Side-chain substitutions in a minibinder against an LEA-2 domain protein

Target, a late embryogenesis abundant (LEA-2 subgroup) domain-containing protein from Bacteroidota: MKNKLLLCSYLILSLAMTACRAPKDLEFREYNSVSLDNMSFTSSTLKMNLVYYNPNNFGLELKRTELDIYVDSTFLGHSSQELQVAVPRRDVFTIPLKVELDMKNLLKNGLTTLLNKEVLVRAVGNVKVGKAGVYKNIKVDYSSKQQFSLF

Starting binder, 70 residues: QEESEEEKQIKKMEKMAAKVMKKLEEILKKYGNPNKVFVIFIVVMALLLKNPDFLSPDEVVEFVKKKFFN

The two are predicted to dock like this:
Amino acid sequence: MKNKLLLCSYLILSLAMTACRAPKDLEFREYNSVSLDNMSFTSSTLKMNLVYYNPNNFGLELKRTELDIYVDSTFLGHSSQELQVAVPRRDVFTIPLKVELDMKNLLKNGLTTLLNKEVLVRAVGNVKVGKAGVYKNIKVDYSSKQQFSLF
Amino acid sequence: QEESEEEKQIKKMEKMAAKVMKKLEEILKKYGNPNKVFVIFIVVMALLLKNPDFLSPDEVVEFVKKKFFN
């Protein structure tokens, strides 16, 4: 009797310790609906939808993003959005992304950076996330290799 | 406030770019690569800065198609 109780207690404690694991990263699935608005030689607006999967057994809400976007070391533009995106547990969700492009900087430097090679896209800033009315700002410094070449 | 000839020319090129991109976006849907819309936009804007004498959006579209989709 006592040995079985000790074994069950050890198994329950072990399960509780695994349940306190750190949150899993959101998983990128695809992007779609890419469009460009307000086409000018000073600024333009890049829009797209980002589709992610939440592998966690809990949900949250995305409330705000404040991001500077770079390609290699070149500033691409700024994204500042107030959102109300539900991030359901164990499900897909879509983030609308809206970037105000620095066209002067891109036209000065952009053709060489974007046409020829794999580039490093960097997003730096913060994101406001929460659950049940409790929200927290999280600093973001995310980088991803991308290919923008037409060739 | 007076709009210079340079500003008028830039606005004409911006309107041309919008028409060109509308046509090219339809073509790009066939390729299924949304990153190409952004890169083509940068190319179109650079082309219009270097070659302000394009007469119609179709001329620019054909130039881009021949240069970048072959």

The target site is largely hydrophobic, spanning strands (Val34, Leu36, Leu76, Leu101), helical segments (Met103 to Leu114) and loops (Met39 to Phe41, Phe148 to Phe151). The binder meets it mainly through helices 1 and 2. All structures and outcomes here are computed predictions, untested by experiment.

Each design alters the parent sequence, the best binder so far. Residues spelled out in full are the binder's; three-letter names are the target's.

1. Problem: Alanine 17 to arginine and alanine 18 to methionine replace helix 1 residues that graze Met39. How does predicted affinity compare with the parent's? Solution: It falls far short. No reliable complex emerges, perhaps because long side chains crowd the target loop.

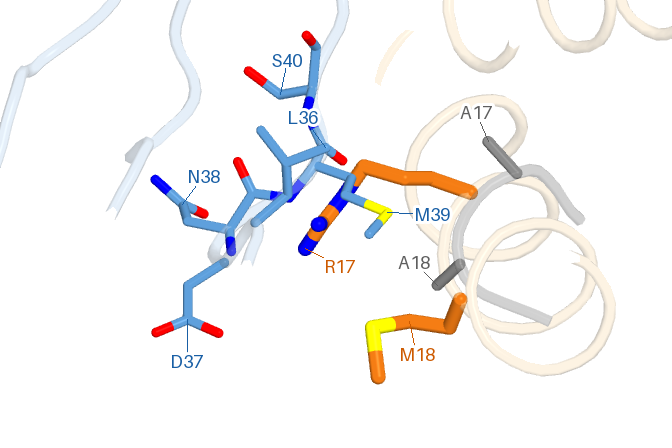
Alanine 17 to arginine and alanine 18 to methionine, overlaid on the parent pose near Met39, with old side chains gray, new ones orange and target residues blue. Dashes in these pictures mark polar contacts in a single prediction; only those that persist from model to model count as bonds in the text.

2. Problem: In helix 2, valine 37 to glutamate, valine 39 to tryptophan, isoleucine 40 to asparagine and leucine 49 to alanine alter contacts with Val34, Phe148, Leu150 and Phe41, respectively. Where does this design land? Solution: Far below the parent, with no dependable modelled pose. Polar groups on hydrophobic surfaces or tryptophan's bulk may be responsible.

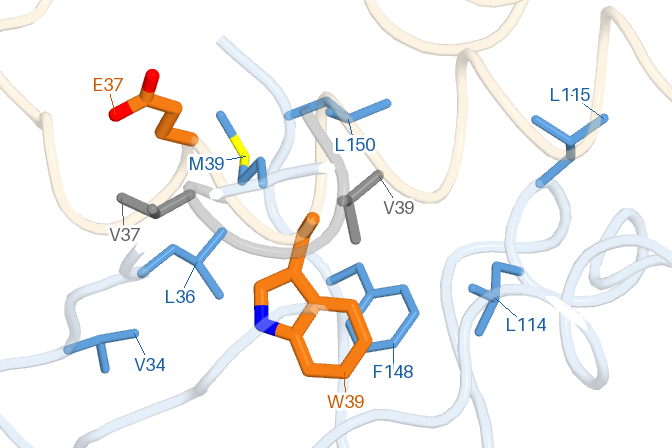
Valine 39 to tryptophan and valine 37 to glutamate, with Val34, Leu36 and Phe148.

3. Problem: Valine 37 packs against Val34 and Leu36, valine 43 against Leu115. Is changing both to isoleucine bad news? Solution: No, predicted binding rises, and this becomes the parent. Both keep their partners, and the extra carbons may fill space better, although asparagine 35 loses its hydrogen bond to Tyr31.

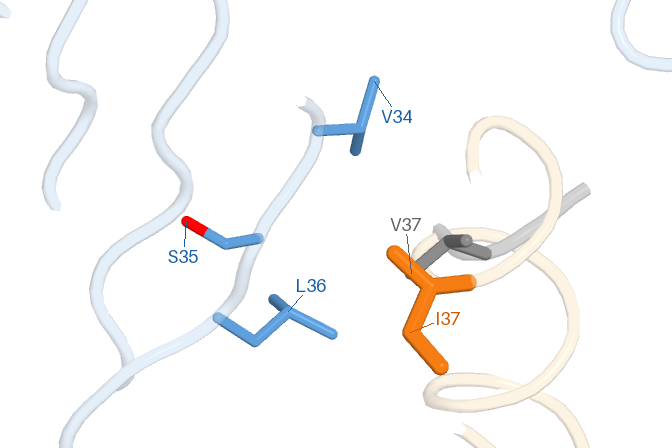
Valine 37 to isoleucine, with Val34 and Leu36.

4. Problem: Isoleucine 10 to tryptophan and alanine 46 to phenylalanine enlarge residues grazing Phe41 and Leu107, respectively; glutamate 14 to serine shortens one hydrogen-bonded to Ser40 and the Phe41 backbone. Is this a poorer binder? Solution: Yes, it is predicted to be far poorer. Its placement is uncertain; lost hydrogen bonds or crowding could contribute.

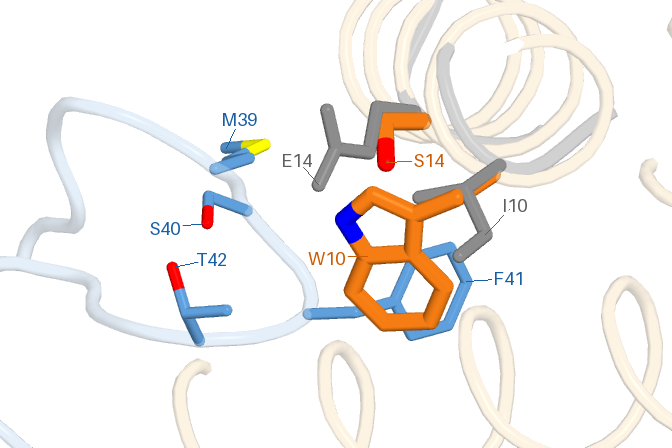
Isoleucine 10 to tryptophan and glutamate 14 to serine, overlaid near Ser40 and Phe41.

5. Problem: Isoleucine 42 to leucine reshapes a contact with Met103 and Leu114; leucine 49 to phenylalanine enlarges one with Phe41 and Leu107. Is binding worse? Solution: Yes, much worse in the model, which finds no convincing complex. Both positions stay hydrophobic, suggesting that shape matters.

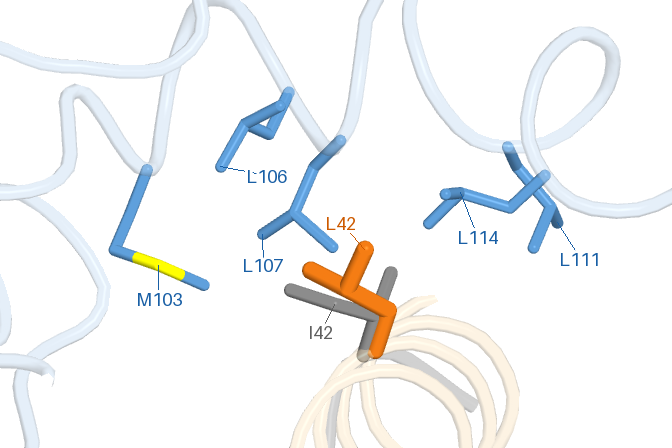
Isoleucine 42 to leucine, with Met103 and Leu114.

6. Problem: Phenylalanine 38 to valine shrinks a residue nestled among Leu46, Leu76, Leu101 and Leu114. Alanine 46 to leucine and leucine 48 to arginine alter light contacts with Leu107 and Phe41. Would you expect these to help? Solution: No, they should greatly hinder engagement. No clear pose results; valine may underfill the leucine pocket.

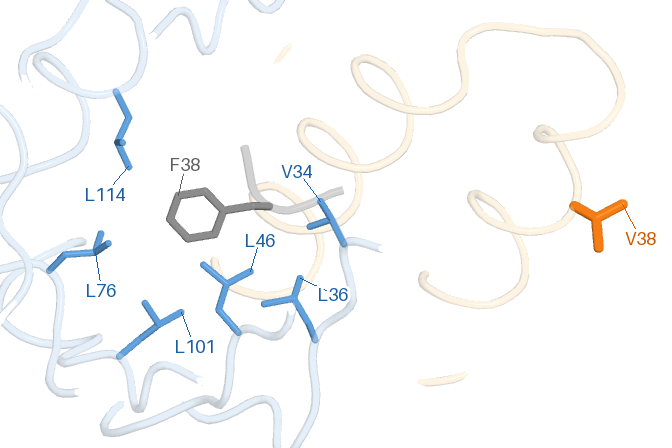
Phenylalanine 38 to valine, overlaid near Leu46, Leu76 and Leu101.

7. Problem: Asparagine 35 to glutamine, phenylalanine 38 to tyrosine, alanine 46 to valine and leucine 49 to aspartate alter contacts with Tyr31, the leucine pocket, Leu107 and Phe41, respectively. How does predicted affinity compare? Solution: It falls far short, without a trustworthy pose. Burying tyrosine's hydroxyl among leucines is one possible cost.

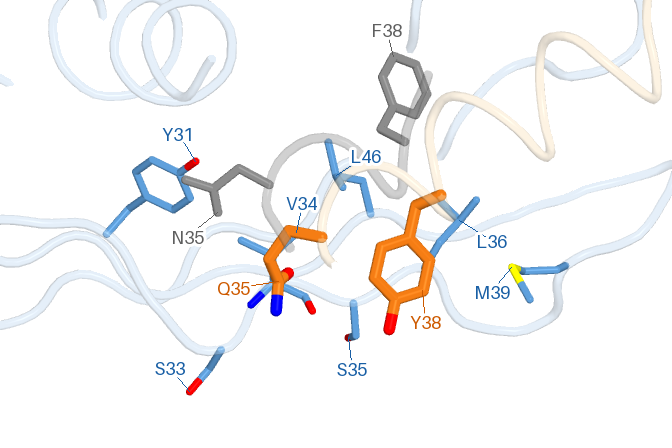
Phenylalanine 38 to tyrosine and asparagine 35 to glutamine, with Tyr31 and Leu46.

8. Problem: Phenylalanine 38 to tyrosine, in the pocket, accompanies phenylalanine 68 to tyrosine, in helix 3 against Leu150 and Phe151. Where does this design land? Solution: Far below the parent, with no reliable predicted complex. Suspicion again falls on a buried hydroxyl, though neither substitution is isolated.

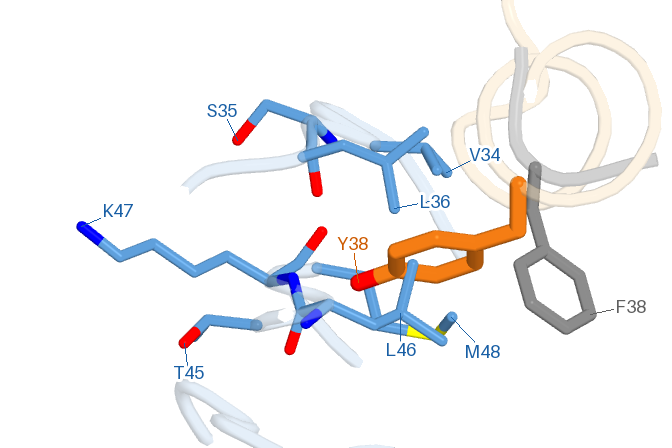
Phenylalanine 38 to tyrosine, overlaid near Leu36 and Leu46.

9. Problem: Isoleucine 42 to valine trims a contact with Met103 and Leu114; leucine 48 to phenylalanine enlarges a residue brushing Phe41. Is that bad news? Solution: Yes, predicted binding suffers badly, and the pose is unresolved. Together with design 5, this suggests that binder position 42 prefers isoleucine's shape.

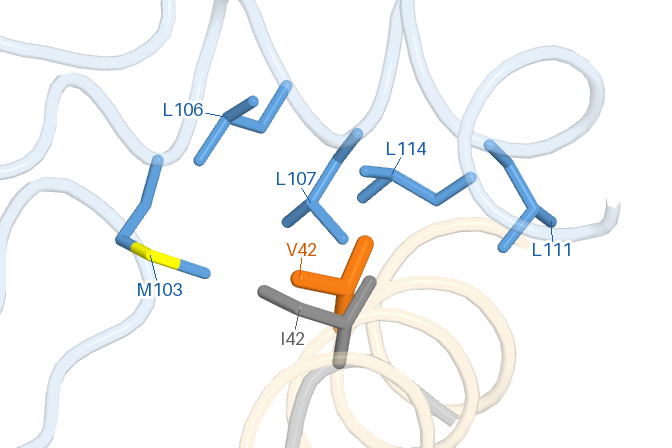
Isoleucine 42 to valine, with Met103 and Leu114.

10. Problem: Methionine 45 to arginine and leucine 49 to aspartate replace residues touching Phe41 and Leu107, the methionine also reaching Ser40 and Met103. Is this a poorer binder? Solution: Yes, far poorer by prediction. No credible complex forms, possibly because methionine's hydrophobic surroundings cannot accommodate a charge.

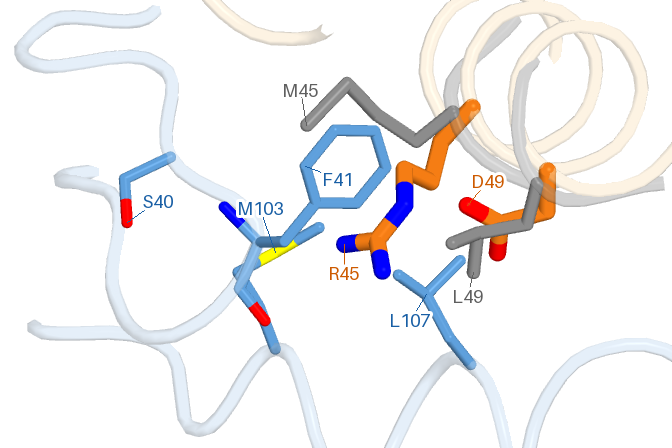
Methionine 45 to arginine and leucine 49 to aspartate, overlaid near Phe41 and Leu107.

11. Problem: Glutamate 25 to methionine and lysine 29 to histidine change residues without steady target contacts. Phenylalanine 38 to leucine changes the pocket residue, and phenylalanine 41 to histidine a ring touching Leu36, Met39, Ser44 and Met103. Is binding worse? Solution: No, it is predicted to be better, and all four carry forward. Histidine 41 keeps those partners and hydrogen-bonds to Ser44, methionine 25 reaches Ser35, and leucine 38 retains the pocket contacts except Leu46. The added bond and packing may both help.

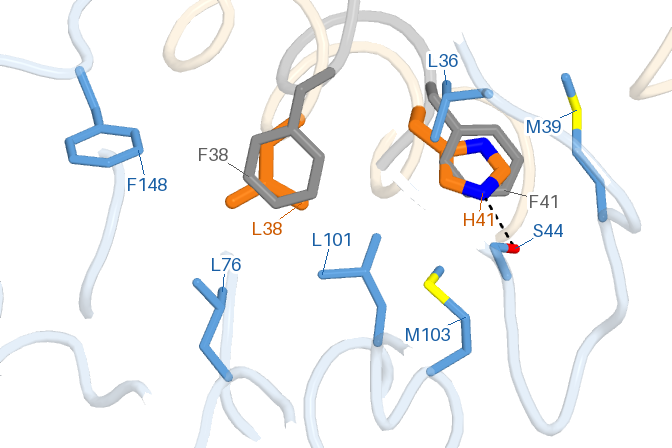
Phenylalanine 41 to histidine and phenylalanine 38 to leucine, with Ser44, Leu76 and Leu101.

12. Problem: Isoleucine 10 to alanine and glutamate 14 to lysine alter contacts with Phe41, and phenylalanine 68 to isoleucine one with Leu150. Would you expect these to help? Solution: No, they should hinder engagement severely. Placement is uncertain, perhaps because lysine cannot accept glutamate's hydrogen bond from the Phe41 backbone.

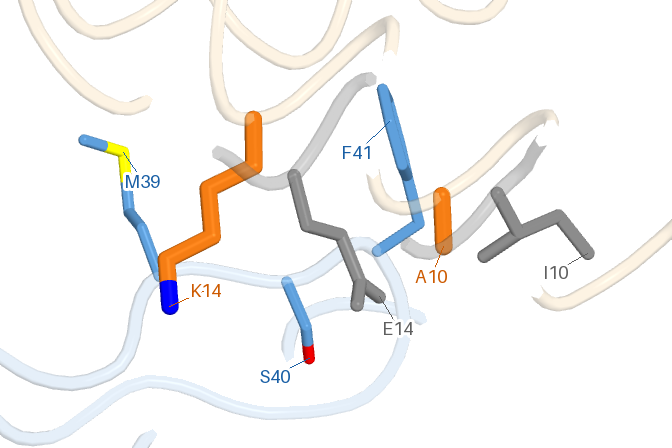
Glutamate 14 to lysine and isoleucine 10 to alanine, with Ser40 and Phe41.

13. Problem: Methionine 21 to serine, histidine 41 to leucine and leucine 49 to phenylalanine replace partners of Met39, Ser44 and Phe41, respectively. How does predicted affinity compare? Solution: It falls far short, with no settled pose. Leucine cannot hydrogen-bond to Ser44 and serine offers little packing; either could matter.

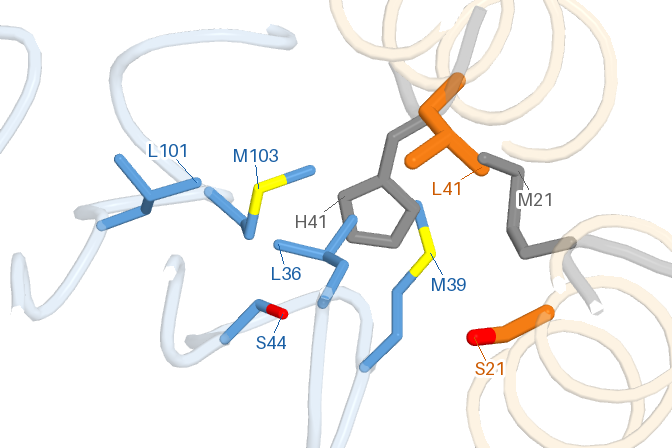
Histidine 41 to leucine and methionine 21 to serine, with Met39 and Ser44.

14. Problem: Alanine 17 to aspartate lies by Met39, valine 39 to alanine trims a partner of Leu114, Phe148 and Leu150, and leucine 49 to lysine replaces one of Phe41. Where does this design land? Solution: Far below the parent in predicted binding. All three new residues touch the target only lightly, and asparagine 35 loses a hydrogen bond to the Gln147 backbone. Charge at binder position 17, as in design 1, may be unfavorable.

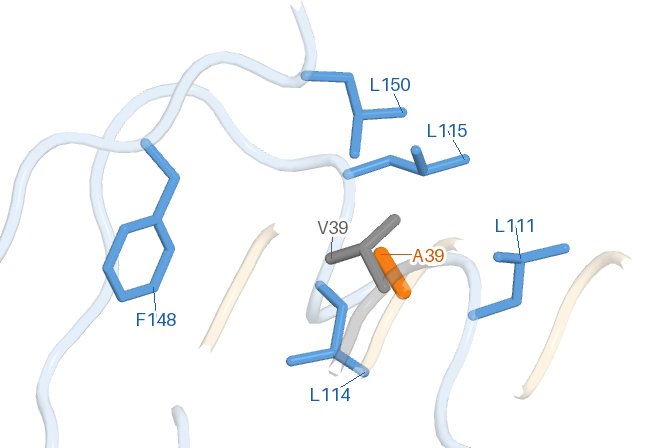
Valine 39 to alanine, with Leu114, Phe148 and Leu150.

15. Problem: Glycine 32 to aspartate and asparagine 33 to leucine alter the binder loop resting against Tyr31. Is that bad news? Solution: Yes, predicted binding suffers greatly. No dependable complex appears; the turn may need glycine's flexibility.

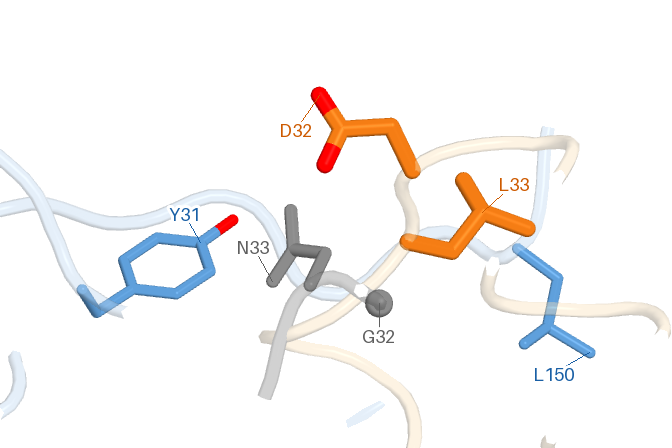
Glycine 32 to aspartate and asparagine 33 to leucine, overlaid near Tyr31.

16. Problem: Lysine 36 to arginine and isoleucine 40 to valine change partners of Leu150, and leucine 49 to aspartate a partner of Phe41. Is this a poorer binder? Solution: No, it is predicted to be about equivalent, and the parent stays. Arginine shifts to Phe151, while valine and aspartate keep the existing contacts. Binder position 49 may be exposed enough to tolerate charge.

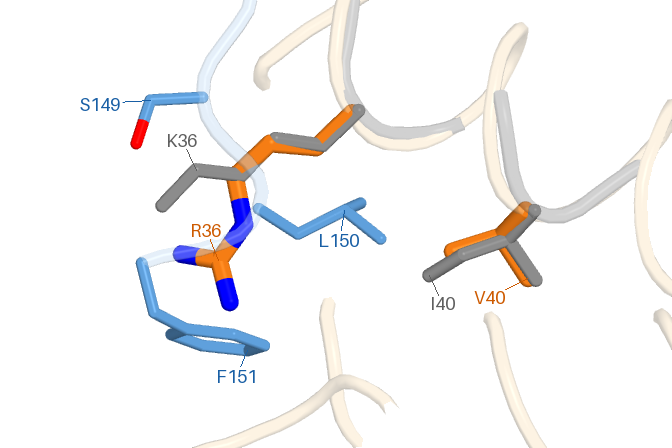
Lysine 36 to arginine and isoleucine 40 to valine, with Leu150 and Phe151.

17. Problem: Methionine 21 to isoleucine, lysine 36 to glutamate and leucine 38 to valine alter contacts with Met39, Leu150 and the pocket; asparagine 70 to isoleucine changes the free terminus. Is binding worse? Solution: Yes, far worse in the model, without a convincing pose. As in design 6, valine may be too short for the pocket.

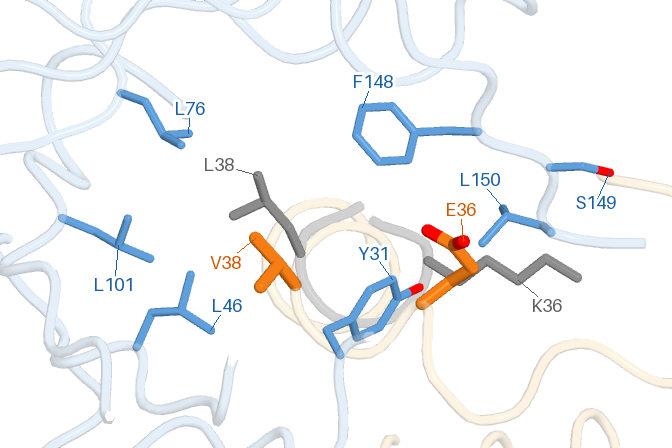
Leucine 38 to valine and lysine 36 to glutamate, with Leu76, Leu101 and Leu150.

18. Problem: Lysine 36 to glutamate and valine 39 to alanine change partners of Leu150; alanine 46 to glutamine and leucine 48 to methionine replace residues skimming Leu107 and Phe41. Would you expect these to help? Solution: No, modelled engagement seems unaffected, and the parent stays. Glutamate and alanine still touch Leu150. Glutamine hydrogen-bonds to the Leu107 backbone and methionine packs against Phe41, perhaps offsetting alanine's loss of Leu114 and Phe148.

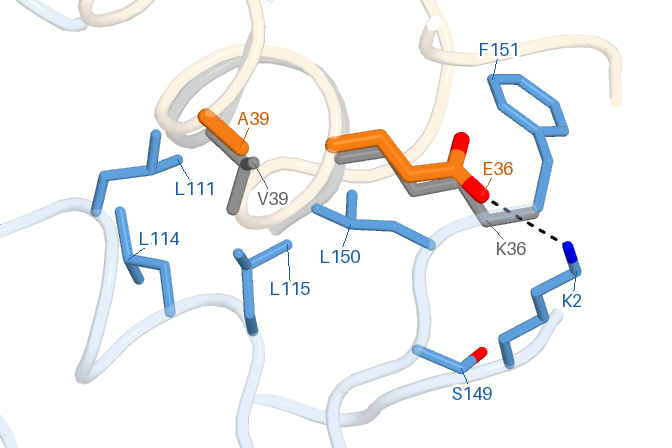
Valine 39 to alanine and lysine 36 to glutamate, with Leu114 and Leu150.

19. Problem: Lysine 22 to asparagine changes a residue without steady contact, asparagine 35 to histidine one hydrogen-bonded to Gln146 and Gln147, and valine 39 to proline one touching Leu114, Phe148 and Leu150. How does predicted affinity compare? Solution: It outperforms the parent, and all three are kept. Proline retains Phe148 and Leu150, asparagine 22 grazes Met39, and histidine 35 loses those bonds. Histidine 29 gains a hydrogen bond to the Val34 backbone, suggesting a favorable shift, though the contacts do not clearly explain the gain.

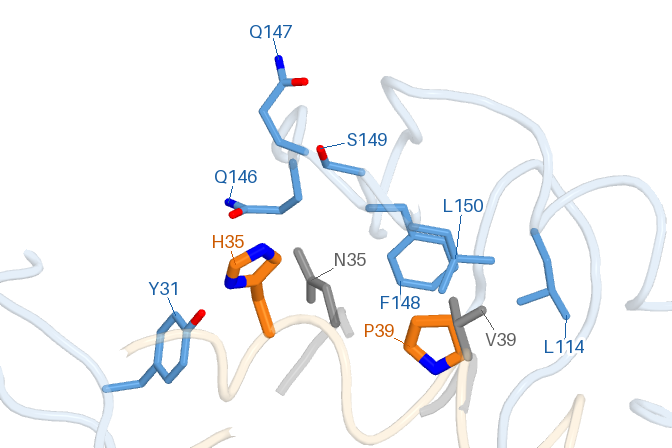
Valine 39 to proline and asparagine 35 to histidine, with Gln147, Phe148 and Leu150.

Design 19 is the best overall, predicted to bind far better than the start: QEESEEEKQIKKMEKMAAKVMNKLMEILHKYGNPHKILPIHIIVMALLLKNPDFLSPDEVVEFVKKKFFN

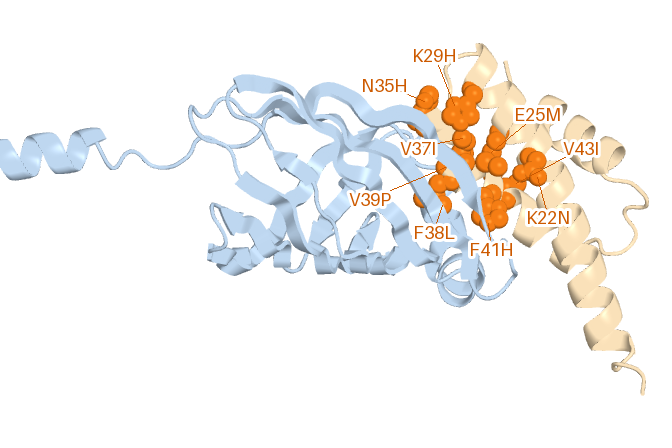
The final complex, target pale blue and binder pale orange, with side chains changed from the start as orange spheres.

The predictions favor a closely fitted hydrophobic face on helix 2, although every preference is inferred from combined substitutions. Isoleucine 37 covers Val34 and Leu36, leucine 38 meets Leu76 and Leu101, proline 39 meets Phe148 and Leu150, and isoleucines 42 and 43 and methionine 45 cover the target's helical stretch. From helix 1, methionines 21 and 25 add packing. Polar side chains are favored where they find hydrogen-bond partners: histidine 41 with Ser44, glutamate 14 with the Phe41 backbone and histidine 29 with the Val34 backbone.

Binder positions 36 and 49 can tolerate charge. The predictions argue against valine or tyrosine at 38, leucine or valine at 42, phenylalanine at 49, charge at 17, 37 or 45, and replacing glutamate 14 or the loop at glycine 32.